Side-chain swaps in an antibody against an alpha-isopropylmalate synthase regulatory domain

The surface this antibody covers is mostly helical and hydrophobic, with a short loop and a few polar and charged side chains. It belongs to an alpha-isopropylmalate synthase regulatory domain-containing protein from Acetobacterium, of which the sequence here may be a single domain. All structures and binding outcomes below are computed, not measured.

Target: MSSRSGSGVIDALYGAIMEAIGAPIELIDYRINSLSRGKGSLGKVTAQIRCDDQLFSGKAIEQDVMRASALALINAVNKMLLK

Starting antibody Fv: VH: QVQLQESGPGLVKPSETLSLTCTVSGGSIIGALNHWGWIRQPPGKGLEWIGSISPTRRTYYNPSLKSRVTISVDTSKNQFSLKMNSMTAADTAVYYCARLSLDLDLLLEMLTDLPFEYWGQGTLVTVSS VL: QSALTQPPSVSGAPGQRVAISCTGSSANIGAGNLVHWYQQLPRTAPKLLIYGNDKRASGVPDRFSGSQSGTSASLVITGLQPEDEADYFCQSYDNSLNAKVFGTGTKVTVL

Structure prediction before any mutation:
């Protein structure tokens, strides 16, 4: 289970992206994994959305978790748009 | 770099329908960050937003024009289009197509009010008998 | 009547500072809606100059700056150059009109 305090900013970001896209897209899953190497940590975000009973996943790896989160959702939506 | 080019007739008779097409090159019309719009400018006057279309093909029209306007996308041709019914002399203008900017920096700032980042060169449409 | 009002013209000598106001209302800028600015050189399409009140578009020199306060916005050009002679338009969203709206436009003349 994800923490409420960390998800408040992510929820706002995802809300902004969904409003800009202009479609009813349901977020099904959101996961963050830390990928640490000695010189700096990277965050891997995986986002899964549902549209018309189909599932689409996107992921991104960035040092900034907000960037990774935005890109992961964008990548999921891009897969949806190409179907 | 994304480039936009308007095409269509330069002359339209009163009461007829204007049909314009914007061809997108240097990038795909498909994408979560790709919003497209039409703006017009009567000669020597200011700019008026006509309408926009979202990546999921939801349309947003200027309410002053909404009854006369249709915007659509043809992904197979990498194009989007404007139809405007019942043209009058007051509709004489340069018509611009544009891409609305929704980039990662705007999203990270949670800014959803989109600027017109890339513009076509414009095409003059004259409404005259 | 226009939702966003700009002075019809401003002028300055090369190297000087000019400011262009964009006066809105509680229905647009005063509602927290963003202001964008466009430069239109003679006989050309508009070009995005400033977005999100104060962010410069790619390739725009730092002598252009934007700001917003209350129901108004401002574009400032410092170190005015002859190539800055153009029309400038602000743009926002108006909640009452449910439309993107452009300002009335300002012609900048370099003396």
């Amino acid at each position: 289970m994800s923490s409420r305090s960390g998800s408040g900013v992510i929820d706002a970001l995802y809300g902004a992206i969904m409003e800009a896209i202009g479609a009813p897209i349901e977020l099904i899953d959101y996961r963050i994994n830390s990928l640490s190497r000695g010189k700096g940590s990277l965050g891997k975000v995986t986002a899964q959305i549902r549209c018309d009973d189909q599932l689409f996943s996107g992921k991104a790896i960035e040092q900034d978790v907000m960037r990774a989160s935005a890109l992961a959702l964008i990548n999921a939506v891009n897969k949806m748009l190409l179907k | 770099q994304v480039q936009l080019q308007e095409s269509g007739p330069g002359l339209v008779k009163p009461s007829e329908t204007l049909s314009l097409t914007c061809t997108v090159s240097g990038g795909s019309i498909i994408g979560a960050l790709n919003h497209w719009g039409w703006i017009r400018q009567p000669p020597g006057k200011g700019l008026e937003w006509i309408g926009s279309i979202s990546p999921t093909r939801r349309t947003y029209y200027n309410p002053s024009l909404k009854s006369r306007v249709t915007i659509s996308v043809d992904t197979s041709k990498n194009q989007f289009s404007l139809k405007m019914n019942s043209m009058t002399a007051a509709d004489t203008a340069v018509y611009y197509c544009a891409r609305l900017s929704l980039d990662l920096d705007l999203l990270l700032e949670m800014l959803t009010d989109l600027p017109f980042e890339y513009w076509g060169q414009g095409t003059l449409v004259t409404v005259s008998s | 009547q226009s939702a966003l009002t700009q002075p019809p013209s401003v002028s300055g000598a090369p190297g000087q500072r000019v400011a262009i106001s964009c006066t809105g209302s509680s229905a647009n800028i005063g509602a927290g809606n963003l202001v964008h600015w466009y430069q239109q050189l003679p006989r050309t399409a508009p070009k995005l100059l400033i977005y999100g009140n104060d962010k410069r578009a790619s390739g725009v020199p730092d002598r252009f700056s934007g700001s917003q306060s209350g129901t108004s916005a401002s574009l400032v050009i410092t170190g005015l150059q002859p190539e800055d002679e153009a029309d400038y338009f602000c743009q926002s969203y108006d909640n009452s009109l449910n439309a993107k709206v452009f300002g009335t436009g300002t012609k900048v003349t370099v003396l």

HC and LC denote the antibody's heavy and light chains, each numbered sequentially. The starting design grips the target with its three HC binding loops, CDR-H1, H2 and H3, rather than with the LC. Each variant is built on the running best and compared with it.

The first variant swaps HC alanine 32 to phenylalanine and HC methionine 110 to valine. Ala32, in CDR-H1, rests on target Val77 and hydrogen-bonds through its backbone to Asn78, while Met110, in CDR-H3, lies across target Val9, Ala12 and Leu13. Predicted binding is sharply reduced. No reliable bound arrangement emerges. The ring may be too bulky or the valine too short, but the effects cannot be separated.

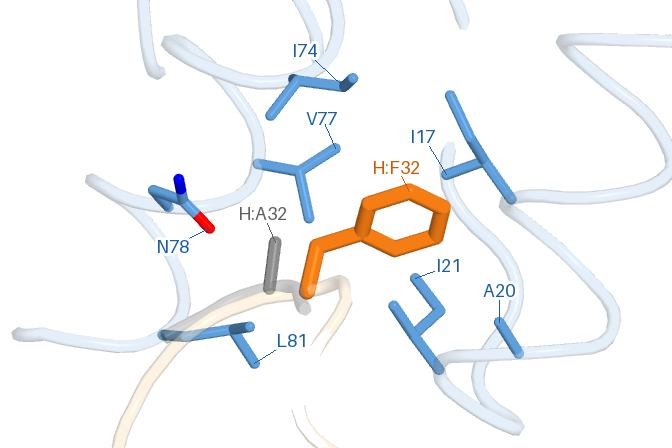
HC alanine 32 to phenylalanine near target Val77 and Asn78, with the old side chain gray, the new one orange and target residues blue. Only one of the repeated predictions is pictured each time, with dashes for its possible hydrogen bonds; the text goes by what most predictions agree on, which may be fewer bonds.

Next, HC methionine 110 to histidine changes only the residue lying on that valine, alanine and leucine. This variant is expected to be a weaker binder. His110 keeps no lasting contact, probably because a rigid, polar ring cannot follow a greasy surface as methionine does.

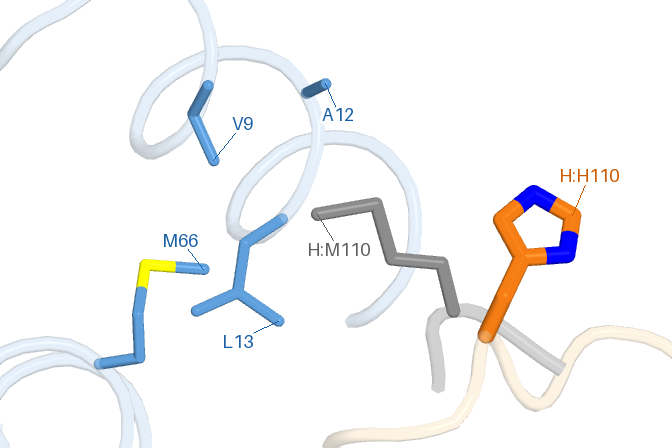
HC methionine 110 to histidine, with target Val9, Ala12, Leu13 and Met66.

HC leucine 33 to lysine alters a CDR-H1 residue that leans on target Ile74. Predicted binding is essentially unchanged, and leucine stays. Lysine also reaches Ile74, presumably using its hydrocarbon stem while its charge remains in water.

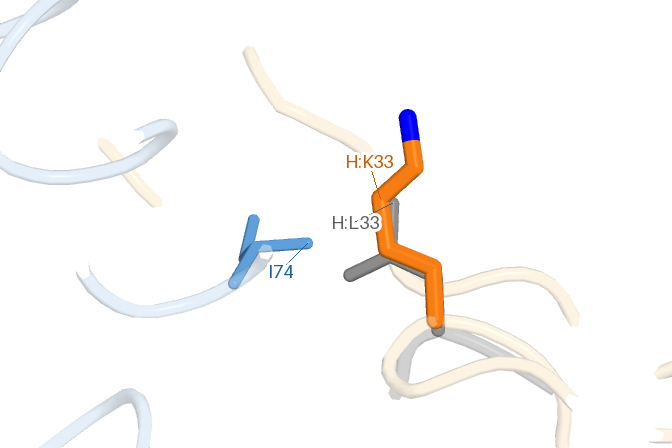
HC leucine 33 to lysine, beside target Ile74.

In CDR-H3, HC leucine 107 to glutamine replaces a side chain that sits against target Ile17. The result is expected to be a much weaker binder. Its placement on the target becomes uncertain, and a plausible cause is a polar amide in hydrophobic surroundings.

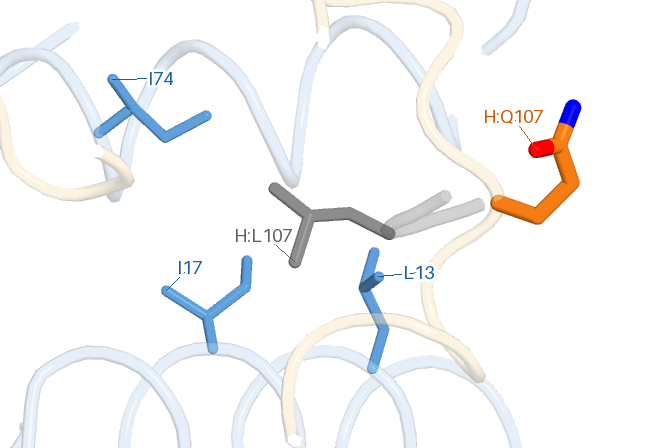
HC leucine 107 to glutamine, laid onto the earlier pose, with target Leu13, Ile17 and Ile74.

HC proline 55 to arginine acts on CDR-H2, where the proline only grazes target Ala20, Ile21 and Leu81. Predicted binding falls steeply. The complex has no dependable geometry. Proline may hold the loop in shape for its hydrogen-bonding neighbors, and a long, charged side chain probably suits this nonpolar spot poorly.

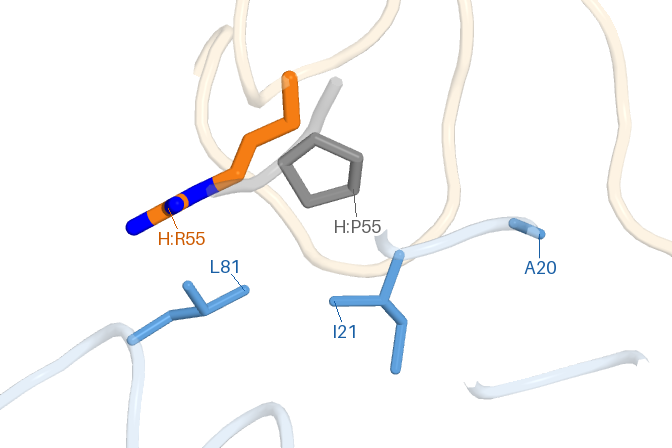
HC proline 55 to arginine, with target Ala20, Ile21 and Leu81.

Another variant pairs HC leucine 108 to valine with HC methionine 110 to valine. Leu108 lies against target Met66 and Arg67, and Met110 covers the patch around target Leu13. Predicted binding is reduced. Neither valine holds on to the target, although HC Ala32 picks up target Ile74. Short, branched side chains seem to lack the reach needed here.

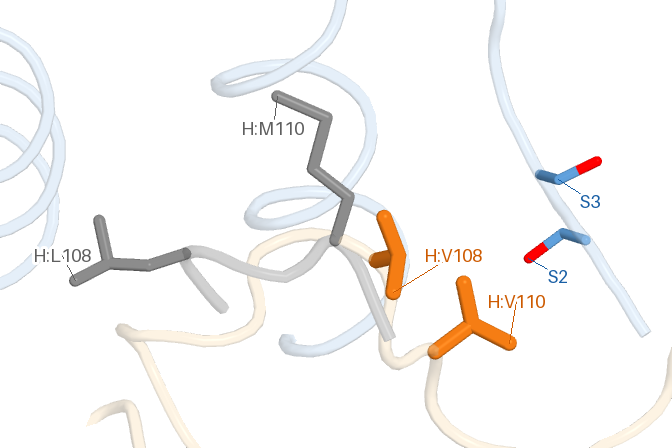
HC leucine 108 and methionine 110 to valine, with the old binder laid onto the new pose and target Ser2 and Ser3 drawn.

HC proline 55 to arginine is then combined with HC aspartate 105 to tyrosine. The proline skims the target around Ile21, and Asp105, in CDR-H3, brushes target Arg67. A far weaker binder is expected. The antibody finds no convincing position, and since Arg55 does that alone, little can be learned about the tyrosine.

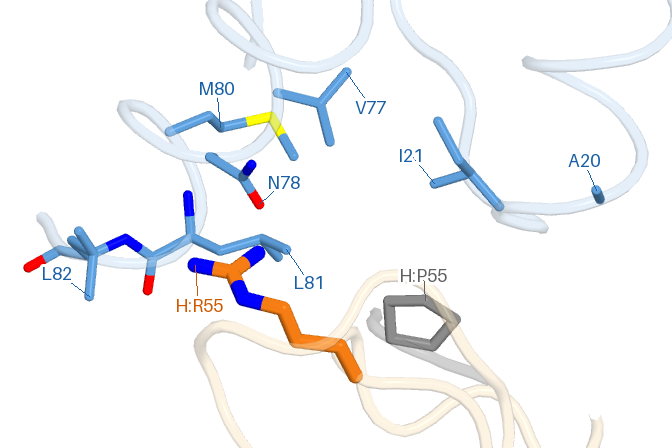
HC proline 55 to arginine, laid onto the earlier pose, with target residues including Ala20, Ile21 and Leu81.

Farther along CDR-H3 come HC aspartate 113 to glutamate and HC leucine 114 to proline. Neither original residue touches the target consistently. Predicted binding is improved, and this variant becomes the running best. The new residues also stay off the target, so their contacts do not explain the gain. Proline could stiffen the loop, but neither swap is tested alone.

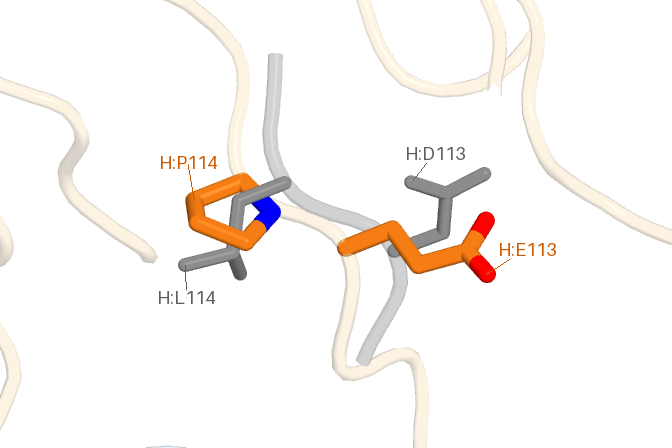
HC aspartate 113 to glutamate and leucine 114 to proline, with no target residue near enough to draw.

With Glu113 and Pro114 in place, the next swaps are HC threonine 56 to asparagine and HC leucine 107 to phenylalanine. Thr56, in CDR-H2, hydrogen-bonds to the backbone of target Ile21 and touches Ala23, while Leu107 meets target Ile17. Predicted binding is greatly reduced. Asn56 still engages both of those threonine partners, and Phe107 reaches target Ala20 as well as Ile17. HC Arg58 also gains target Gly22. However, HC Leu108 loses target Met66, and HC Met110 loses target Ala12 and Leu13. The larger ring may lever CDR-H3 away, though the asparagine could share the blame.

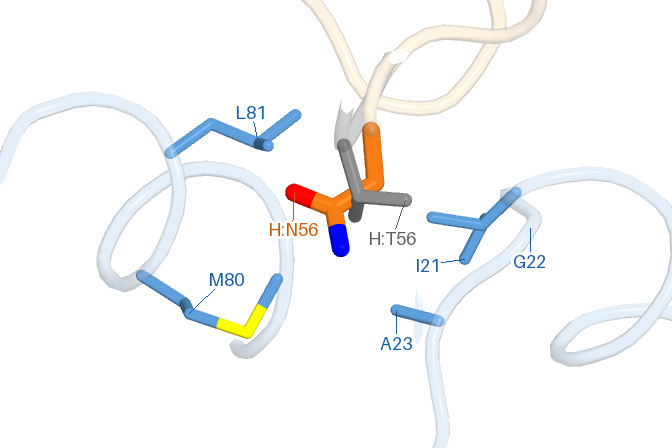
HC threonine 56 to asparagine, with target residues including Ile21, Gly22 and Ala23.

HC proline 55 to threonine is tried alongside HC leucine 107 to lysine. In the running best, the proline nestles against target Ile21 and the leucine against target Ile17. This too is expected to be a much weaker binder. Thr55 merely brushes target Leu81, and Lys107 has no stable partner. HC Leu106 takes over target Arg67 and Leu71 from HC Leu104, HC Leu108 leaves Arg67, and HC Ala32 gains target Ile21. The pattern suggests that the loops shift when these nonpolar residues turn polar.

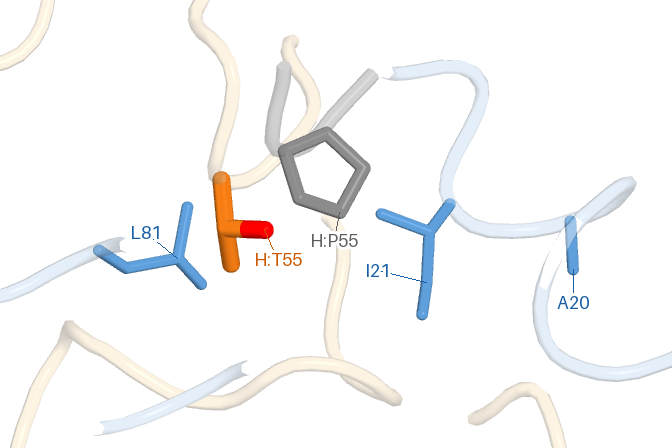
HC proline 55 to threonine, with target Ala20, Ile21 and Leu81.

A further variant combines HC proline 55 to tryptophan, at the contact with target Ile21, and HC leucine 102 to methionine, where CDR-H3 lightly touches target Ala20. Predicted binding drops by a wide margin. No trustworthy complex is obtained. Both replacements are hydrophobic, so size or loop shape may be the problem, with neither swap isolated.

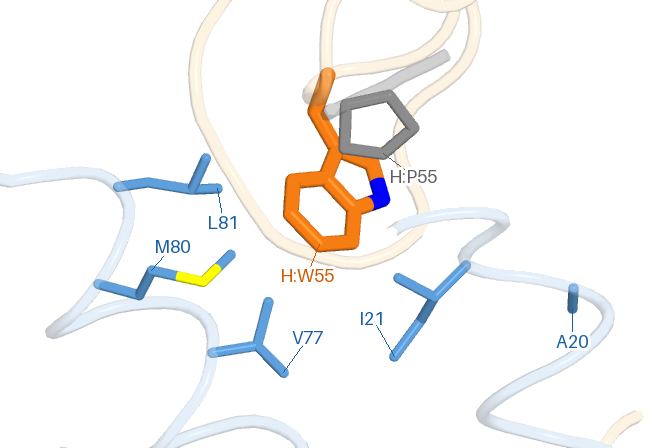
HC proline 55 to tryptophan, with target residues including Ala20, Ile21 and Leu81.

Back in CDR-H1, HC glycine 31 to asparagine adds a side chain at a position in faint contact with target Asn78 and Leu81. The variant is expected to be a stronger binder and takes over as the running best. Asn31 touches the same residues just as lightly, and HC Leu107 loses target Ile17, so the contacts offer no clear reason. Replacing a flexible glycine may steady the loop.

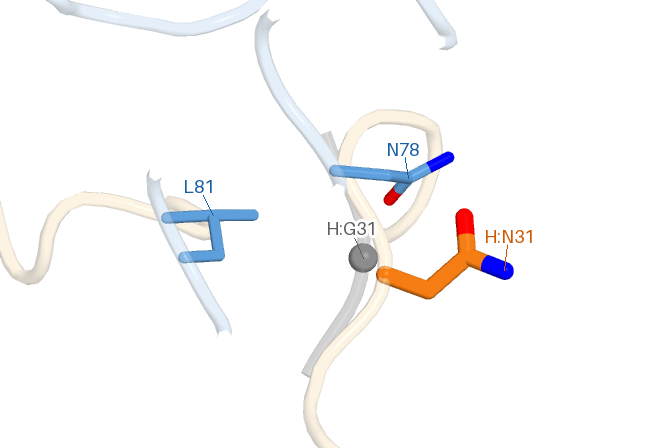
HC glycine 31 to asparagine, with target Asn78 and Leu81.

HC aspartate 105 to glutamate lengthens a side chain that by now forms a salt bridge with target Arg67. Predicted binding holds about level, so aspartate is kept. Glutamate makes the same bridge, which suggests that the flexible arginine accommodates either length.

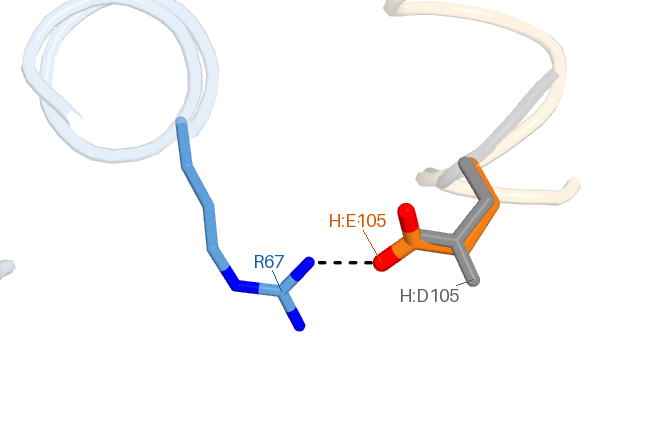
HC aspartate 105 to glutamate, beside target Arg67.

HC methionine 110 to leucine revisits a residue that now covers target Ala12, Leu13 and Ala16. There is little change in predicted binding, and methionine remains. Leu110 keeps Ala12 and Leu13 but not Ala16, while HC Leu107 regains target Ile17. Leucine apparently supplies the hydrophobic reach that histidine and valine lack.

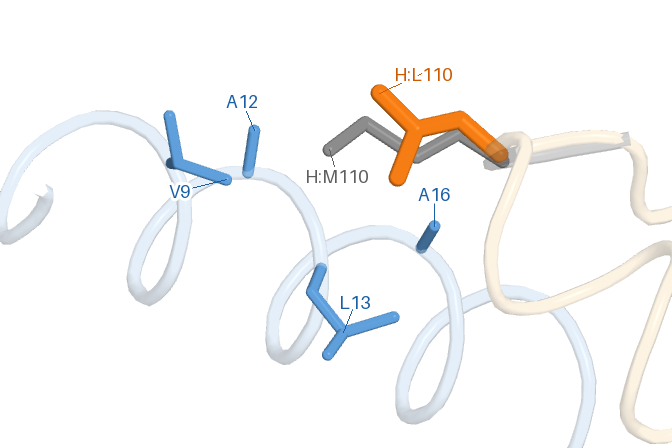
HC methionine 110 to leucine, with target Val9, Ala12, Leu13 and Ala16.

HC threonine 112 to arginine replaces a compact CDR-H3 residue seated on target Ala16 and Ala20. Predicted binding is strongly reduced. Arg112 forms a salt bridge with target Glu19 but gives up the alanines. An exposed charge pair probably cannot repay the loss of that close fit.

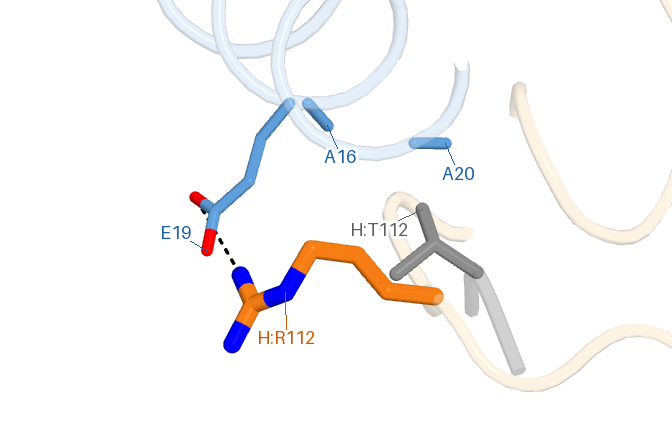
HC threonine 112 to arginine, with target Ala16, Glu19 and Ala20.

HC proline 115 to tyrosine changes a CDR-H3 position with no persistent target contact. Predicted binding is improved, making this the running best. Tyr115 does not engage the target either, but HC Thr56 gains side-chain contact with target Ile21. The effect is probably indirect, perhaps through how the loops sit together.

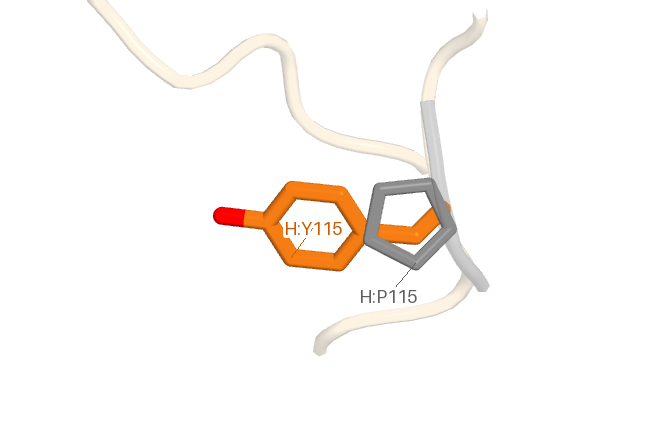
HC proline 115 to tyrosine, with no target residue near enough to draw.

This variant is the best overall, carrying HC Asn31, Glu113, Pro114 and Tyr115. Its interface is modelled with confidence, and it is expected to be a much stronger binder than the starting design.

Final antibody Fv: VH: QVQLQESGPGLVKPSETLSLTCTVSGGSIINALNHWGWIRQPPGKGLEWIGSISPTRRTYYNPSLKSRVTISVDTSKNQFSLKMNSMTAADTAVYYCARLSLDLDLLLEMLTEPYFEYWGQGTLVTVSS VL: QSALTQPPSVSGAPGQRVAISCTGSSANIGAGNLVHWYQQLPRTAPKLLIYGNDKRASGVPDRFSGSQSGTSASLVITGLQPEDEADYFCQSYDNSLNAKVFGTGTKVTVL

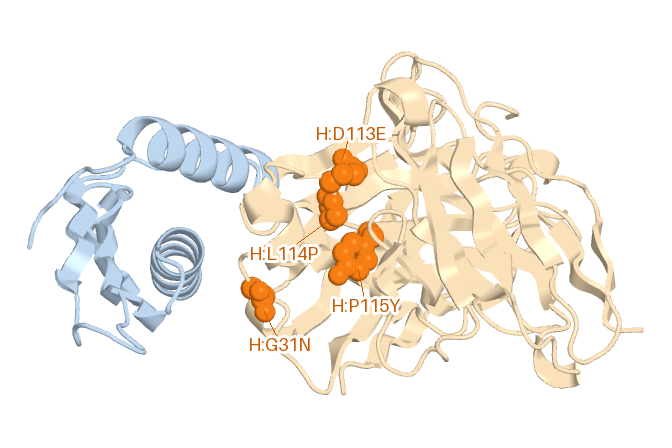
The final complex, with the target pale blue, the antibody pale orange and side chains that differ from the start as orange spheres.

The predictions favor a close hydrophobic fit to the target's helices. In CDR-H3, HC Leu104 covers target Arg67 and Leu71, Leu108 covers Leu13, Met66 and Arg67, and Leu102 meets Ala20. HC position 110 does best with methionine or leucine over target Ala12 and Leu13, position 112 with compact threonine over Ala16 and Ala20, and position 105 with either acid facing Arg67. HC Leu107 is worth keeping even though its target contact comes and goes.

In CDR-H1, HC Ile30, Ala32 and Leu33 cover the target from Ile74 to Leu82, and position 33 tolerates lysine. HC His35, Ser54 and Thr56 hydrogen-bond to the target backbone at Ala20 and Ile21, with HC Pro55 fitted against Ile21. The predictions argue against replacing that proline, making HC position 107 polar, shortening positions 108 and 110 together, or trading close packing for a salt bridge. The predicted gains all come from positions with little or no target contact, where a swap may support the loops while leaving their grip largely intact.